# Reviewing a nanobody interface with bacterial cytidine deaminase

The target is a bacterial cytidine deaminase, an enzyme that converts cytidine to uridine. The binder is a 119-residue nanobody, numbered sequentially rather than by an antibody scheme.

Target sequence: MFSNQDLTLKERDLISKAREAKDKAYAPYSKFKVGAAVLTKEGKIYTGCNIENASFGLTVCAERVAIFKALSEGERRIETLAVIADVDEPVSPCGACRQVILELAKGAKILLSNKDGSQVIKTTPEELLPYGFTL

Starting binder: EVQLVESGGGLVQPGRSLTLSCAASGFTSSDADDGWYRQAPGKQRELVAAIIGGVKAYADSVKGRFTISRDNAKNSIYLQMNSLRPEDTALYYCARRDPIGGYYAIKYWGQGTQVTVSS

Here is the predicted structure of the unmutated complex.
Amino acid sequence: MFSNQDLTLKERDLISKAREAKDKAYAPYSKFKVGAAVLTKEGKIYTGCNIENASFGLTVCAERVAIFKALSEGERRIETLAVIADVDEPVSPCGACRQVILELAKGAKILLSNKDGSQVIKTTPEELLPYGFTL
Amino acid sequence: EVQLVESGGGLVQPGRSLTLSCAASGFTSSDADDGWYRQAPGKQRELVAAIIGGVKAYADSVKGRFTISRDNAKNSIYLQMNSLRPEDTALYYCARRDPIGGYYAIKYWGQGTQVTVSS
């Protein structure tokens, strides 16, 4: 794991952007707020937060919101994805998000942060889902 | 129901080793995220070591001294703690999270096992 002091300025900034996005979460059912931020290889940043639905299968995690916003704007090359939640430990993506990250953020750095960025796990899509589905 | 029971804590002298064990019951999954956490008096709980998918991660304060492992056949999670220091004194918890639920799944916690490192 990496402390905030071991992260690059870009990595710390991206985590900060994810934290700002987290505060906008629509999570009335779980009360669990998650934020995410994508940095593209072109230098653009897209943020997302979890958006819950009463039919929980329709809920979208923060990671997917951020990735889908980037792709819907025409971006195709994600350099870094940061994810943060109000927890004492680095947050980890759900299985559905790990599969989406594996396909749509291939080759990216994945930063999983605790609430204040004091503990950050740096990983890859393949490490998060070593037996993921591919065609 | 998922239950986690830690064992292996105790009082040890600096420089010695302990192995913590966490027996899980209920669900077994090779896809589970497992972690060891600690909380020292007056401090926030912190992640010490984790298995997330195929990656093992360690806090900087324990890198090279602690090793997390998992035995899926025994549904057990281990923390090998070497070269223990007084600063490692804490209540140690294991935790499991099953990401297959398609959302930020419920994290299950053990009750904790005390590790005290003192001369």

The site consists mostly of loops and helices. At the start, CDR3 places Y103 and Y104 around target C61, while binder D33, Y37, P99 and K107 meet the target stretch from E89 to R98. CDR2 reaches target M1, I121 and E127.

Every structure and outcome here is a computed prediction, with no laboratory measurement behind it. Each trial mutates the incumbent, the best design so far, and is judged against it.

## Trial 1: V55T

Introduced into this binder, V55T is a predicted improvement for binding. The CDR2 valine only rests against target E127, whereas threonine hydrogen-bonds to both E127 and T123 and packs against the latter. A hydroxyl on a similarly sized side chain probably suits this polar patch. V55T is carried forward.

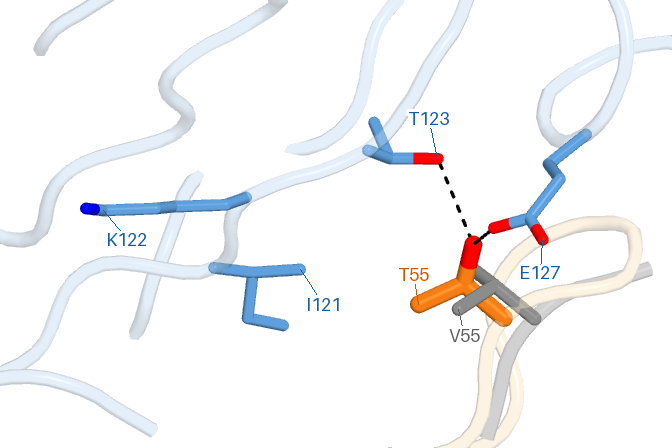
V55T beside target I121, K122, T123 and E127, with the old side chain gray, the new one orange and target residues blue. In every panel, a dashed line is a polar contact in that particular model; only those that persist from model to model count as bonds in the text.

## Trial 2: P99I

The predicted binding outcome for P99I, compared with the incumbent, is a loss. The CDR3 proline makes a backbone hydrogen bond with target G95; isoleucine instead lies against C94. The pose shifts, and binder Y37 loses its hydrogen bond to target E89. Proline stays.

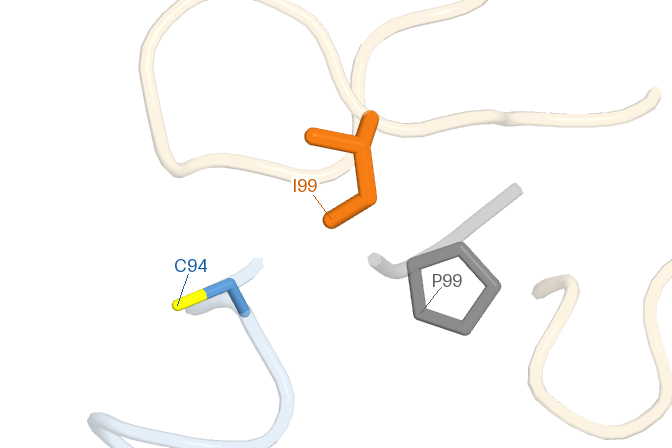
P99I near target C94, with the old binder laid onto the new pose.

## Trial 3: D33Y

In this model, D33Y appears to leave the binder worse at binding the target. The CDR1 aspartate hydrogen-bonds to target S92 and forms a salt bridge with R98. Tyrosine touches S92 and bonds to the target's P90 backbone in a shifted pose, which apparently cannot repay the lost charge pair. Aspartate stays.

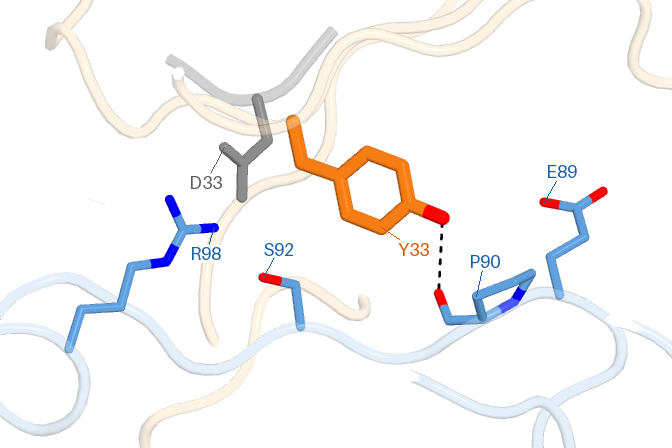
D33Y with target E89, P90, S92 and R98.

## Trial 4: G54R/A59I

G54R/A59I is an improvement for modelled binding. In CDR2, arginine keeps glycine's backbone hydrogen bond with target E127, while its long side chain lies along E127 and P130 and bonds to Y131. Binder position 59 only grazes the target before and after. The contacts point toward arginine, but neither mutation is tested alone. Both are carried forward.

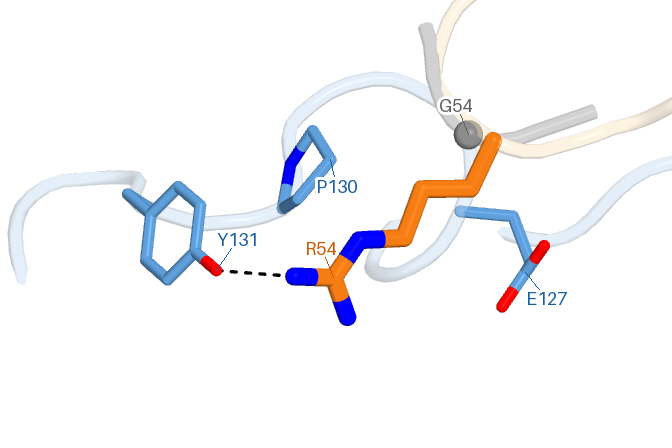
G54R with target E127, P130 and Y131.

## Trial 5: I100Y/A105S

Against the incumbent, the computed binding outcome for I100Y/A105S is a wash. In CDR3, position 100 trades a backbone hydrogen bond with target G95 for packing on that residue, and position 105 has no lasting contact in either form. Binder R97 gains a bond to target S92 but approaches the like charge of target R98. Gains and losses may cancel, and the incumbent stands.

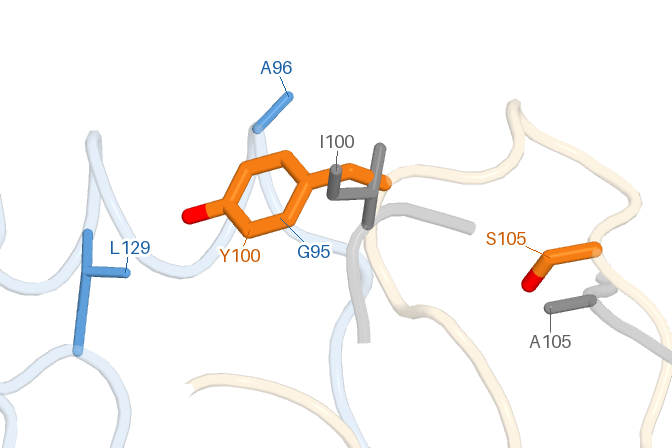
I100Y/A105S with target G95, A96 and L129.

## Trial 6: P99I/A105S

In this model, P99I/A105S appears to make the binder better at binding. This time I99 keeps the backbone bond with target G95 and adds packing against G95 and R98. Binder S105 still has no steady partner.

P99I alone is unfavorable in trial 2, so context evidently matters. S105 might influence the loop's shape, or G54R/A59I might support a pose that accepts isoleucine; the contacts do not settle this. Both mutations join the incumbent.

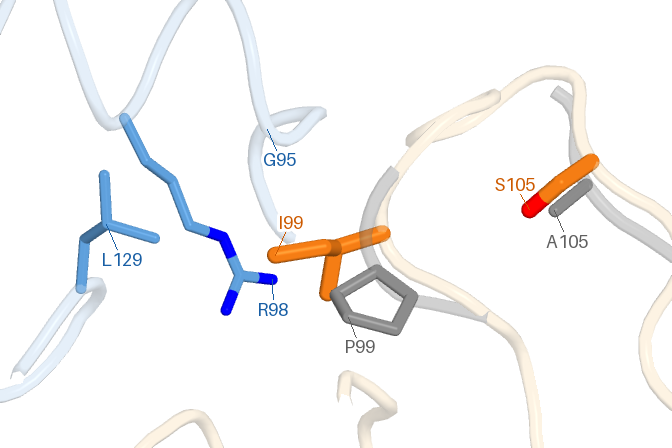
P99I/A105S with target G95, R98 and L129.

## Trial 7: I59F/I99L

Introduced together, I59F/I99L is a large setback for predicted binding. Binder F59 only brushes target M1, where isoleucine packs. Binder L99 gives up the bond to target G95 and the packing on G95 and R98, hardly reaching C94. Both positions remain hydrophobic, which suggests that shape matters at one or both. Neither mutation is kept.

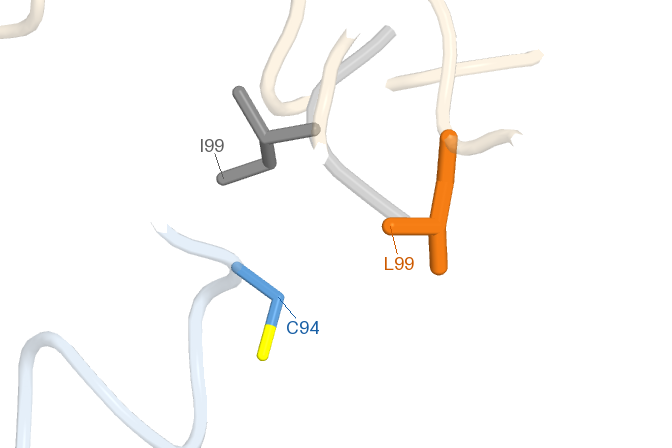
I99L near target C94, with the old binder laid onto the new pose.

## Trial 8: G53H/Y103R

The predicted binding outcome for G53H/Y103R is a heavy loss. In the incumbent, G53 skims target R98, E127 and L128, while binder Y103 nestles among target F32, V34, C61 and V91 and bonds to E63. The variant has no reliable pose to inspect. Histidine may lack room, or arginine may suit the largely nonpolar pocket poorly. The incumbent stands.

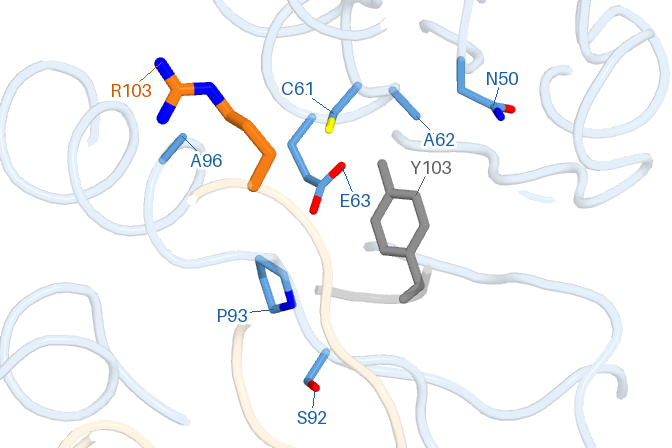
Y103R laid onto the earlier design's pose, among target residues including N50, C61, E63 and S92.

## Trial 9: I52E/Y104L

In this model, I52E/Y104L appears to leave the binder far worse at binding. Binder I52 normally packs against target S92, and binder Y104 touches target S30 and hydrogen-bonds to target N50 and E52. The variant cannot be placed with confidence. Leucine's lack of a hydroxyl and the new charge in CDR2 are both plausible costs. The pair is dropped.

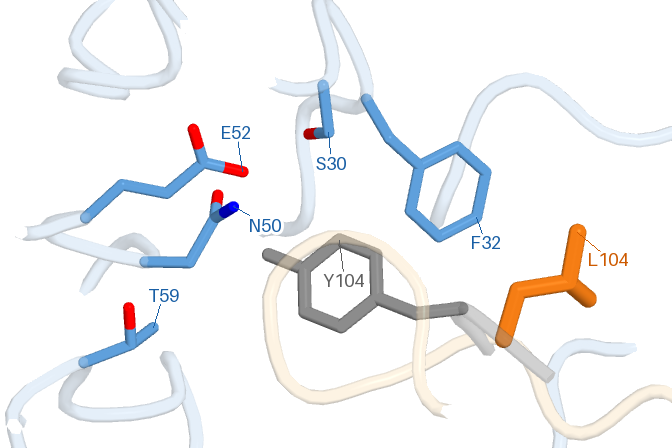
Y104L with target S30, F32, N50, E52 and T59.

## Trial 10: I100W

Introduced into the incumbent, I100W is a neutral change for predicted binding. Isoleucine only skirts target C94 and G95, whereas tryptophan packs against G95 and L129. Meanwhile, binder Y103 gains hydrogen bonds but loses contact with target F32 and V34, perhaps offsetting the added surface. Isoleucine stays.

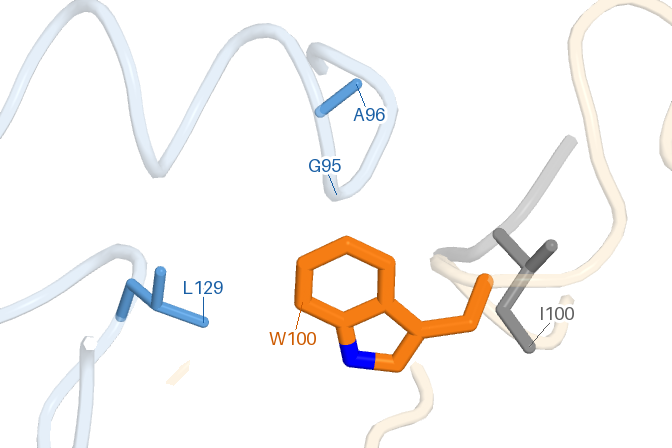
I100W with target G95, A96 and L129.

## Trial 11: T55Y/Y58F

Compared with the incumbent, T55Y/Y58F comes out as a large loss in computed binding. Binder Y55 spreads over target I121, K122, T123 and E127 and bonds to the K122 backbone, but forfeits threonine's bonds to T123 and E127. Binder F58 preserves the backbone bond with target M1. Position 55 is thus the likelier cause, though it is not isolated. Neither mutation is kept.

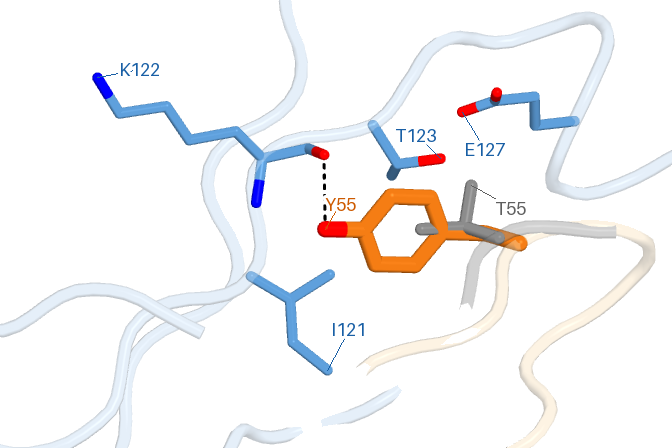
T55Y with target I121, K122, T123 and E127.

## Trial 12: Y58S/Y103V

As modelled, Y58S/Y103V leaves the binder worse at binding. Binder S58 loses the backbone bond with target M1. Binder V103 retains only target C61 from tyrosine's pocket contacts and cannot bond to E63. Either smaller side chain could account for the decline, and both tyrosines stay.

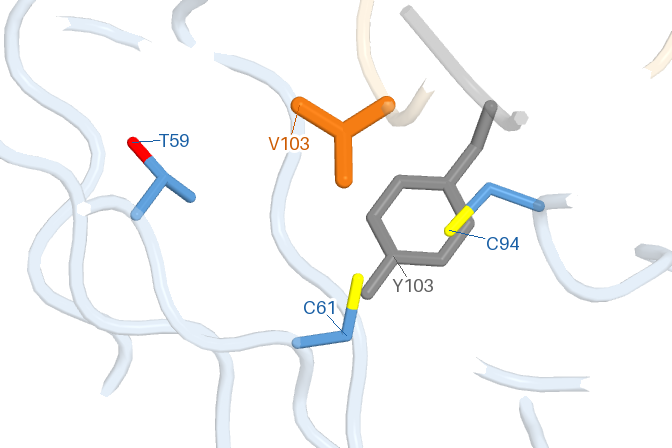
Y103V with target T59, C61 and C94, the old binder laid onto the new pose.

## Trial 13: G53F/R97H

G53F/R97H is a severe setback for expected binding. Binder G53 and R97 touch the target only lightly, the latter at S92, and the variant yields no dependable pose, so contacts explain little. As in trial 8, a ring replacing glycine might crowd the target near E127 and L128, but a second mutation clouds both cases. The incumbent stands.

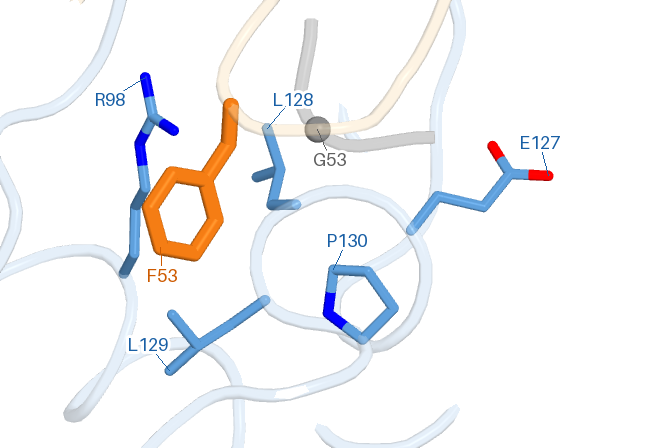
G53F with target R98, E127, L128, L129 and P130.

## Trial 14: T55Y/G102R

The modelled binding outcome for T55Y/G102R is a steep loss. No trustworthy pose emerges. Tyrosine again replaces the threonine that bonds to target T123 and E127, while arginine adds bulk and charge where a CDR3 glycine grazes target S92, P93 and C94. Either could disrupt the fit, and neither is kept.

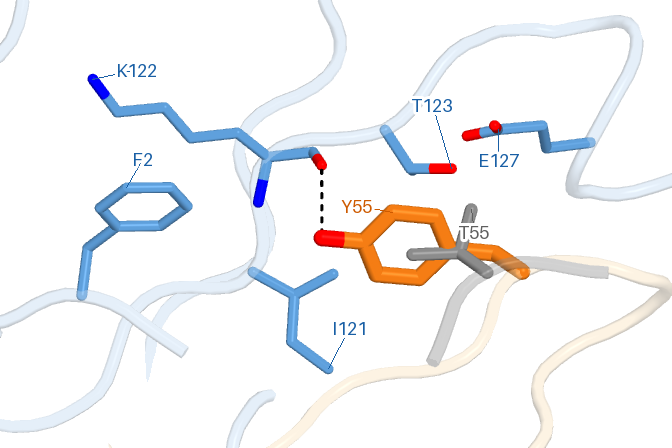
T55Y with target F2, I121, K122, T123 and E127.

## Trial 15: D33Q

In this model, D33Q appears to leave the binder far worse at binding. Glutamine bonds to the backbone of target P90 and S92 but cannot reproduce aspartate's salt bridge with R98. Binder I99 also loses its backbone bond with target G95. Together with D33Y, this suggests that neutral hydrogen bonding is a poor substitute for the negative charge. Aspartate stays.

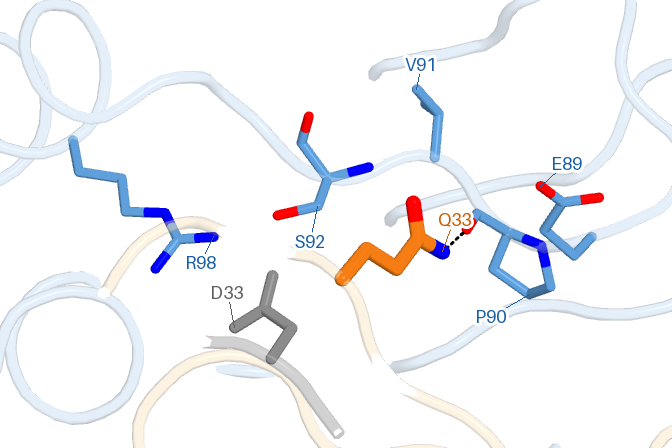
D33Q with target E89, P90, V91, S92 and R98.

## Trial 16: I99Y/Y104A

Introduced into this binder, I99Y/Y104A is a predicted setback for binding. Binder Y99 exchanges the contacts with target G95 and R98 for a bond to S92 and packing on C94. Binder A104 loses tyrosine's hold on target S30, N50 and E52. The two effects cannot be separated, and the incumbent stands.

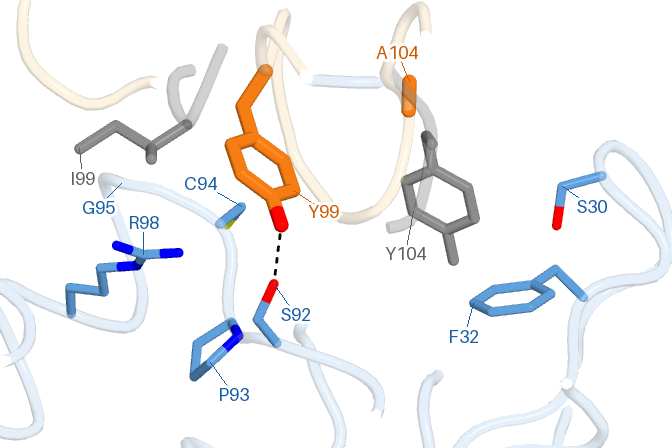
I99Y/Y104A with target residues including S30, S92, C94, G95 and R98.

## The resulting design: G54R/V55T/A59I/P99I/A105S

The best design overall comes from trial 6. It is predicted to bind far better than the starting nanobody, and its interface is modelled with confidence.

Final binder: EVQLVESGGGLVQPGRSLTLSCAASGFTSSDADDGWYRQAPGKQRELVAAIIGRTKAYIDSVKGRFTISRDNAKNSIYLQMNSLRPEDTALYYCARRDIIGGYYSIKYWGQGTQVTVSS

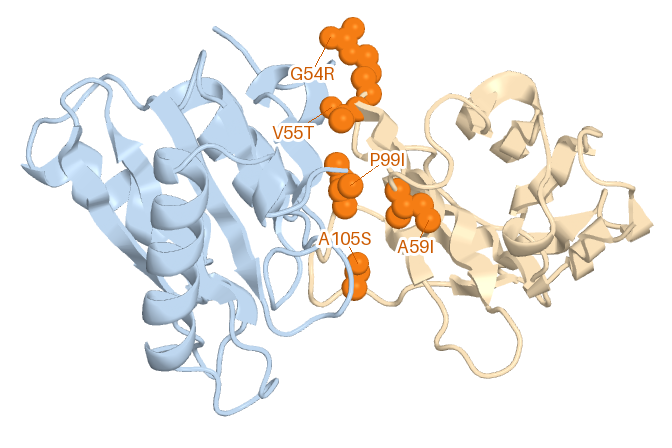
The whole final complex, with the target pale blue, the binder pale orange and side chains that differ from the start as orange spheres.

## What this target wants from a binder

The predictions favor aspartate at binder position 33, facing target R98, and a small hydroxyl-bearing threonine at 55, facing target T123 and E127. Single mutations support both preferences.

Paired mutations give less certain support to binder R54 along target E127 and P130, and to binder Y58 and I59 beside target M1. In CDR3, the predictions favor tyrosines at 103 and 104, which combine ring packing with hydrogen bonds to target E63, N50 and E52. Binder I99 is favored alongside R54, I59 and S105, where its backbone bond with target G95 survives. Binder Y37 and K107 engage target E89 but remain untested.

The predictions argue against neutral replacements for binder D33 and, more tentatively, against tyrosine at 55, leucine or tyrosine at 99, replacing Y103 or Y104, and bulky residues at G53 or G102. Larger aromatics at binder position 100 appear tolerated but bring no predicted gain.